Tuning a nanobody against a fish pyrin domain protein

The target, a pyrin domain-containing protein from the fish Triplophysa: MMSCVEELLENSLNDLLKDEWTRFLWHLKKHNFSASKLENANVLETVDMMIDQCKKDGAVELTLTILRKMNKNHQAELLEEKVKSSTQL

The starting binder, a nanobody of 125 residues: QVQLVESGGGSVQAGGSLRLSCAASGRALRALRMAWFRQAPGKERENVAVISVVLGSTYYAESVKGRFTISRDNAKNTVYLQMNSLKPEDTAVYYCAALLEVSTPYPTEEDYDYWGQGTQVTVSS

This is the structural model for those sequences.
Amino acid sequence: MMSCVEELLENSLNDLLKDEWTRFLWHLKKHNFSASKLENANVLETVDMMIDQCKKDGAVELTLTILRKMNKNHQAELLEEKVKSSTQL
Amino acid sequence: QVQLVESGGGSVQAGGSLRLSCAASGRALRALRMAWFRQAPGKERENVAVISVVLGSTYYAESVKGRFTISRDNAKNTVYLQMNSLKPEDTAVYYCAALLEVSTPYPTEEDYDYWGQGTQVTVSS
Repeated sequence: MMSCVEELLENSLNDLLKDEWTRFLWHLKKHNFSASKLENANVLETVDMMIDQCKKDGAVELTLTILRKMNKNHQAELLEEKVKSSTQL
Repeated sequence: QVQLVESGGGSVQAGGSLRLSCAASGRALRALRMAWFRQAPGKERENVAVISVVLGSTYYAESVKGRFTISRDNAKNTVYLQMNSLKPEDTAVYYCAALLEVSTPYPTEEDYDYWGQGTQVTVSS
């Protein structure tokens, strides 16, 4: 079975450097996520929170939105391609 | 600076079908969601259908559910609205819209970044 949306998001976010991860979380706090919960969460827990609040579509879209704001455009393109190929038949 | 161009509007008798097209270019190529809205004379513009560009999920207004289908051709960067079983109350100007950033699970009309000029659909009895 191909990777699920959760795994694709986790893998993409695990590729961020420490300062980039901090900036990602900073953007995420601006989108109505609890700062205290984010401070205590690892990457996978953060992905679970995004999906819980925004559904799978929304979590992917929000991740792409934030990555583009951070000028991580190549990473955003790779994630988009992986998600599209994992859901196409 | 035209980002969205609608076509395919026209006049049709009730029960008929039309297919609207919306070709995206420029910055609209980065849209995460594409949508169709419509505005009948004297009424507020309403969302008709939405498609998520990446996952392909679709959403429809209750008034068109089962009759209209939104789809996207990624190679042509074109979104379609197939309208079947048309009724006089479907008469409206139809607008294509593009949403570049998705920051909320329920975007409203005001969140959409680019709009087409609209195409008239007229359904006669």

The site was mostly helical. It centered on the target's stretch from Gln53 to Lys69, where acidic Asp57 and Glu61 lay among hydrophobic and basic side chains, and extended to His31 in a loop and to the helix bearing Glu80 and Val83. The nanobody approached with its three binding loops, CDR1, CDR2 and CDR3. Residues are numbered sequentially along each chain, not by an antibody scheme.

All the structures and binding outcomes here were computed, and none was measured. Each round started from the best design so far and was compared with it.

Round one changed the binder's leucine 32 to serine in CDR1, where the leucine had rested against the target's Glu61 and Leu64. With this substitution, predicted affinity fell, and the leucine stayed. Serine still touched Glu61 and made a hydrogen bond to the target's Thr65, but it lost Leu64. The whole binder shifted, and its Arg30 let go of the target's Arg68. The larger hydrophobic side chain had probably helped seat the loop.

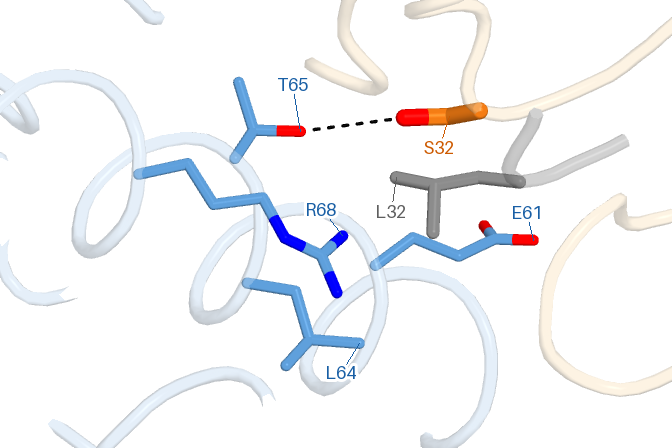
Leucine 32 to serine near the target's Glu61, Leu64, Thr65 and Arg68, with the old side chain in gray, the new one in orange and target residues in blue. These views use one predicted model apiece and draw its polar contacts as dashes; the description keeps to bonds found in a majority of the models.

Round two took the neighboring arginine 33 to asparagine. The arginine had lain against the target's Glu61 and formed a salt bridge with it. The bottom line was poorer predicted binding, and the substitution was dropped. The variant could not be placed reliably on the target, but a short, neutral asparagine would plausibly lack both the reach and the charge to hold that glutamate.

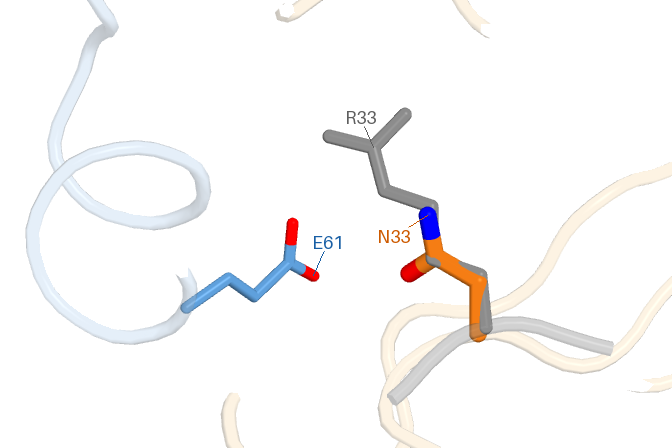
Arginine 33 to asparagine, with the target's Glu61.

In round three, serine 57 went to glycine in CDR2. The binder's serine had been hydrogen-bonded to the target's Asp57. This yielded a binder predicted to be about equivalent, so serine was retained. Glycine bonded to Asp57 through its backbone, and the binder's Ser52 also engaged the aspartate, which may have made up for the missing hydroxyl.

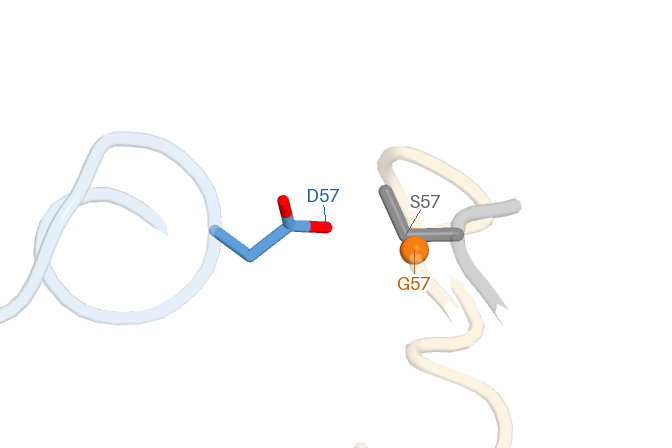
Serine 57 to glycine, with the target's Asp57.

Round four changed valine 53 to proline, at a CDR2 position that had only grazed the target's Lys84. With proline there, predicted affinity fell sharply, and the valine stayed. No dependable bound structure emerged. So faint a contact does not explain the loss, but proline restricts the backbone and may have distorted the loop.

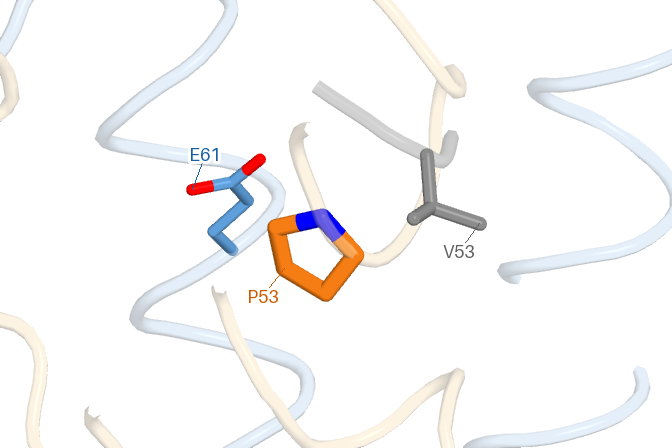
Valine 53 to proline, with the target's Glu61.

Round five changed serine 103 to tyrosine in CDR3. The serine had made only glancing contact with the target's His31 and Leu62. The bottom line was improved predicted binding, and this became the best design so far. The tyrosine settled against the target's His31, Leu62 and Thr65, suggesting that its broad ring covered a surface serine was too small to use.

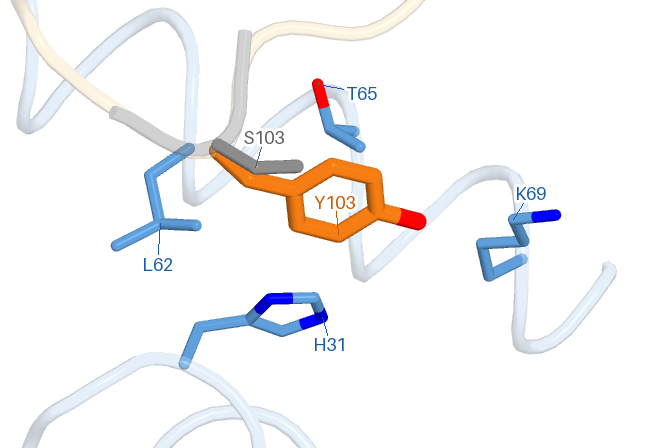
Serine 103 to tyrosine among the target's His31, Leu62, Thr65 and Lys69.

Round six took leucine 55 to arginine in CDR2, where the leucine had leaned on the target's Asp57, Val60 and Val83. Applied to this binder, the substitution yielded a tighter predicted complex and was carried forward. Arginine kept Asp57 and Val83, traded Val60 for the target's Lys56, and added a salt bridge to Asp57. It likely suited this mixed patch because its long stem could pack like a hydrophobic residue while its tip paired with the acid.

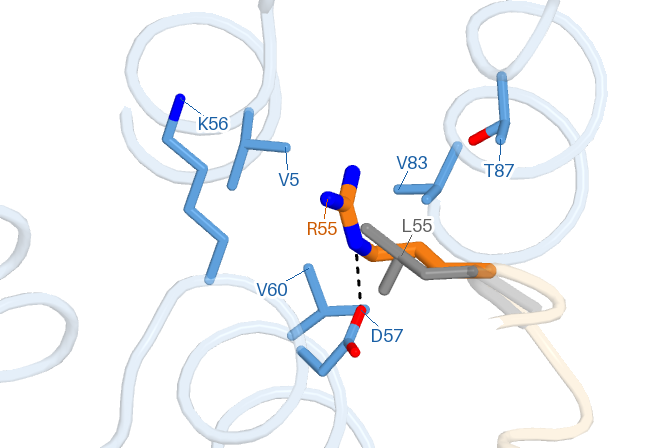
Leucine 55 to arginine among the target's Val5, Lys56, Asp57, Val60, Val83 and Thr87.

Round seven combined two CDR3 substitutions, glutamate 101 to leucine and proline 105 to aspartate. The glutamate had touched the target's Thr65 and formed a salt bridge with its Lys69, while the proline had sat against its Cys54. With the pair, predicted affinity dropped steeply, and neither was kept. The variant had no trustworthy placement. Losing the charge pair or the proline's rigidity could have been responsible, and the two effects could not be separated.

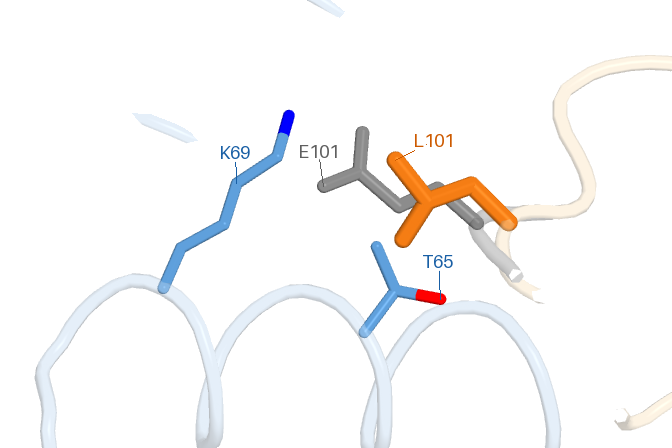
Glutamate 101 to leucine, with the target's Thr65 and Lys69.

Round eight changed arginine 30 to tyrosine in CDR1. The arginine had hydrogen-bonded to the target's Asn73 and, through its backbone, to the target's Arg68, despite the nearby like charge. The bottom line was much poorer predicted binding, so arginine stayed. No convincing bound arrangement was found. Perhaps a stiff ring could not fit where the flexible arginine had, outweighing any relief from charge repulsion.

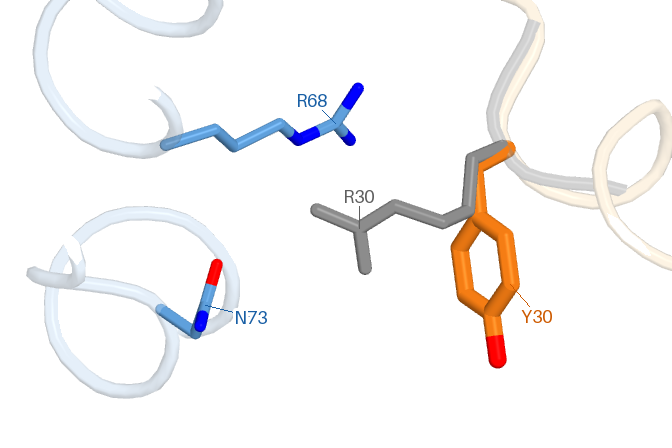
Arginine 30 to tyrosine, laid onto the earlier design's pose, with the target's Arg68 and Asn73.

Round nine took tyrosine 103 to valine. In the best design so far, the ring lay against the target's His31 and Thr65. The substitution yielded a looser predicted binder and was set aside. Valine reached His31 and Leu62 but not Thr65, and the binder's Pro105 came away from the target's Cys54. Like serine before it, valine seemed too small to span this surface.

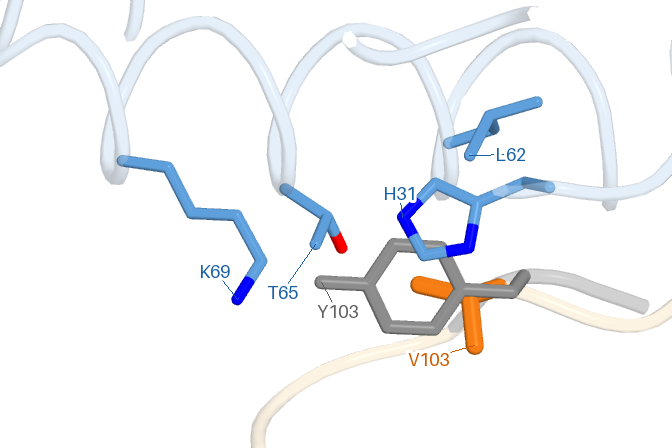
Tyrosine 103 to valine among the target's His31, Leu62, Thr65 and Lys69.

Round ten paired serine 52 to threonine in CDR2 with threonine 104 to glycine in CDR3. The serine had hydrogen-bonded to the target's Glu61, and the old threonine had no lasting contact with the target. With both substitutions, predicted affinity rose, and both were carried forward. Thr52 gave up the hydrogen bond and rested against the target's Asp57, while Gly104 brushed the target's Cys54 and Gly58. The binder's Val54 also gained the target's Val60, and its Arg55 lost the target's Lys56. Snugger CDR2 packing or a freer CDR3 backbone might have helped, but neither substitution could be credited alone.

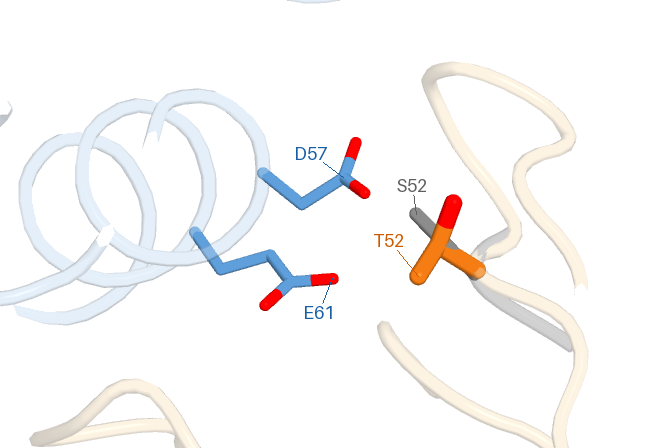
Serine 52 to threonine, with the target's Asp57 and Glu61.

Round eleven changed the binder's tyrosine 59 to tryptophan, at a CDR2 position that had hydrogen-bonded to the target's Asp57. The bottom line was essentially unaffected predicted binding, and tyrosine remained. Tryptophan made no consistent contact, but the binder's Thr52 picked up a hydrogen bond to Asp57. As in round three, the aspartate appeared able to change partners at little cost.

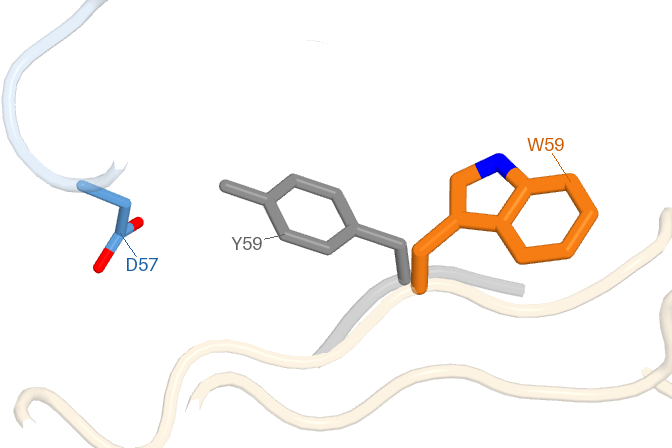
Tyrosine 59 to tryptophan, with the target's Asp57.

Round twelve combined arginine 33 to leucine with leucine 100 to valine. The arginine had held its salt bridge to the target's Glu61, and the CDR3 leucine had only skimmed the target's Thr65 and Arg68. Together they yielded a far looser predicted binder, and both were discarded. Leu33 hardly reached Glu61, and Val100 had no regular contact. Round two made the lost salt bridge the likelier cause, though the valine may have contributed.

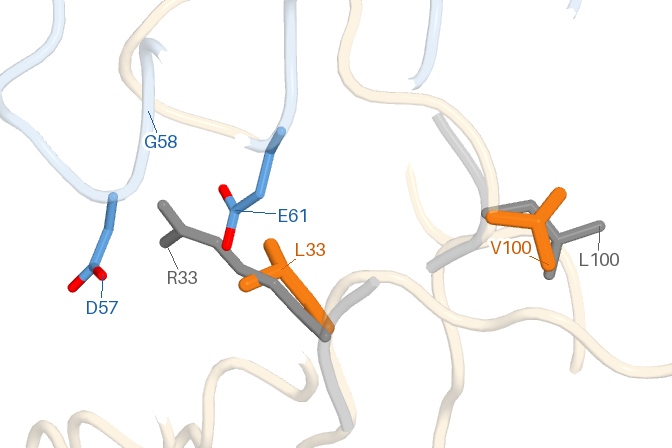
Arginine 33 to leucine and leucine 100 to valine, with the target's Asp57, Gly58 and Glu61.

Round thirteen changed arginine 55 to glutamine and tyrosine 103 to serine. The arginine had touched the target's Val5 and Val83 and paired with its Asp57, while the tyrosine had covered the target's His31 and Thr65. With these substitutions, predicted affinity fell a long way, and neither was adopted. Glutamine contacted the target's Asp57, Val83 and Thr87 and bonded to the Asp57 backbone, but could form no salt bridge. Serine merely grazed His31. The pair removed the features gained in rounds five and six, so both probably contributed.

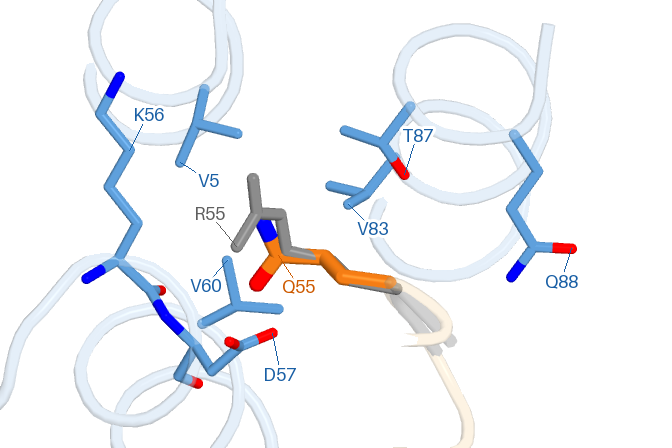
Arginine 55 to glutamine among the target's Val5, Lys56, Asp57, Val60, Val83, Thr87 and Gln88.

Round fourteen took arginine 33 to glycine, at the position that paired with the target's Glu61. The bottom line was far poorer predicted binding, and arginine was retained. The variant's position on the target was uncertain. Glycine, like asparagine and leucine, offered the glutamate no positive charge, and it gave up the side-chain packing too.

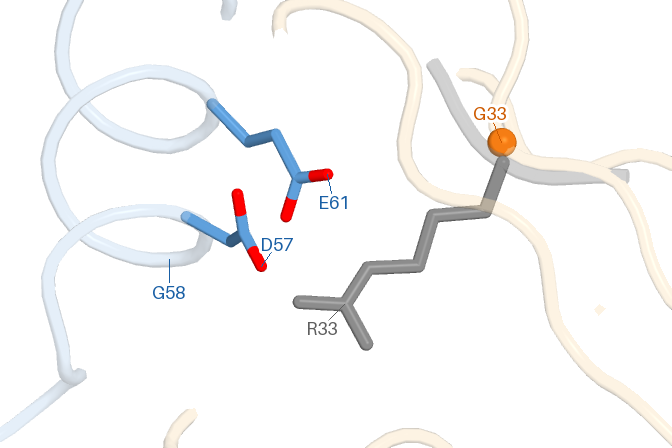
Arginine 33 to glycine, laid onto the earlier design's pose, with the target's Asp57, Gly58 and Glu61.

Round fifteen changed tyrosine 103 to proline, where the ring had rested on the target's His31 and Thr65. This yielded a much looser predicted binder, so tyrosine stayed. Proline made a backbone hydrogen bond to His31 but did not replace the packing, and the binder's Glu101 lost its salt bridge to the target's Lys69. Besides being small, proline may have bent CDR3 out of position.

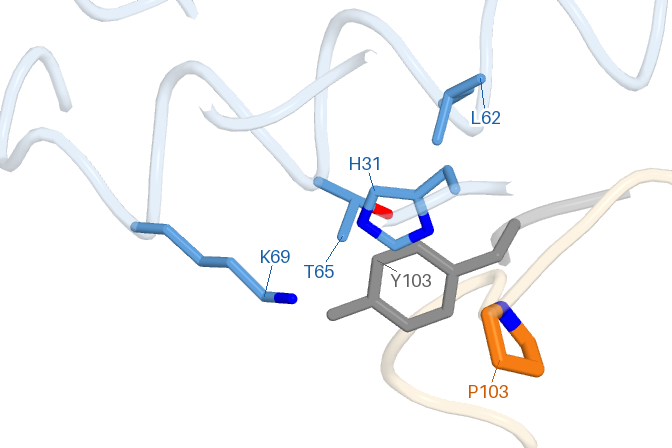
Tyrosine 103 to proline among the target's His31, Leu62, Thr65 and Lys69.

Round sixteen tried arginine 33 to asparagine on the current design, in which the arginine still bridged to the target's Glu61. With this substitution, predicted affinity fell sharply, and it was dropped. Once more there was no reliable placement. The gains elsewhere apparently could not compensate for losing this charge pair.

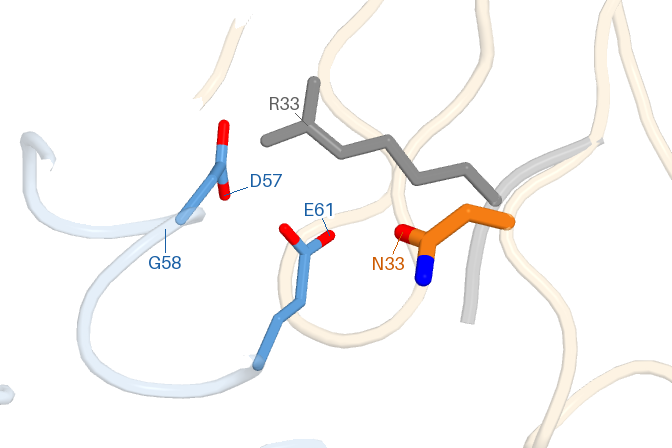
Arginine 33 to asparagine, laid onto the earlier design's pose, with the target's Asp57, Gly58 and Glu61.

Round seventeen changed tyrosine 106 to aspartate in CDR3, where the tyrosine had lightly brushed the target's Lys55. The bottom line was little change in predicted binding, and tyrosine was kept. Aspartate formed no persistent contact, even with that lysine nearby, which suggested that the position lay at the fringe of the interface.

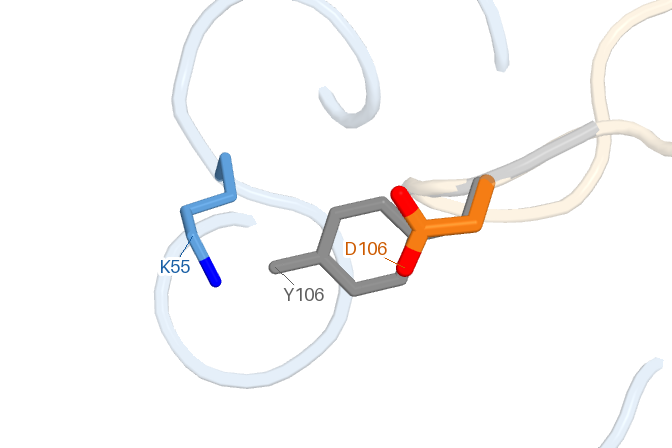
Tyrosine 106 to aspartate, with the target's Lys55.

The best design overall came from round ten and carried serine 52 to threonine, leucine 55 to arginine, serine 103 to tyrosine and threonine 104 to glycine. It was predicted to bind far better than the start, with a confidently modelled interface.

The final sequence: QVQLVESGGGSVQAGGSLRLSCAASGRALRALRMAWFRQAPGKERENVAVITVVRGSTYYAESVKGRFTISRDNAKNTVYLQMNSLKPEDTAVYYCAALLEVYGPYPTEEDYDYWGQGTQVTVSS

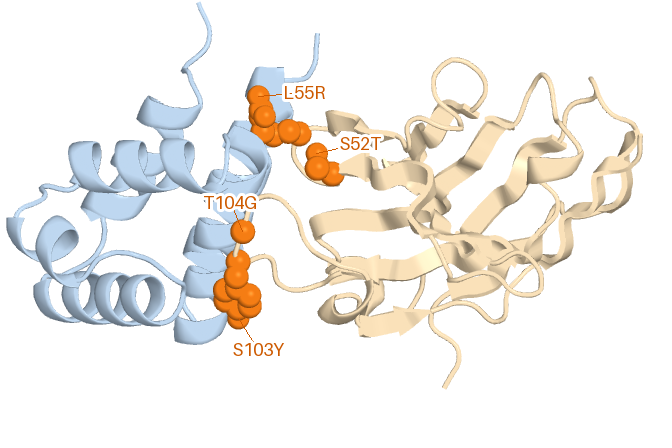
The whole final complex, with the target in pale blue, the binder in pale orange and the side chains that differ from the start as orange spheres.

For this target, the predictions favored long, positive side chains facing its acidic residues, with the binder's Arg33 on Glu61 and its Arg55 on Asp57. They favored a large aromatic at binder position 103 over the target's His31 and Thr65, hydrophobic Leu32 against the target's Leu64, and keeping Arg30 beside the target's Arg68. Thr52 and Gly104 were supported only as a pair, as was keeping Glu101 and Pro105, which met the target's Lys69 and Cys54. The binder's Val54 and Val102 also sat in the interface but went untested, while positions 57, 59 and 106 each tolerated the substitution tried. The predictions argued against neutral residues at binder position 33, small ones at 32 or 103, tyrosine at 30, and proline at 53 or 103.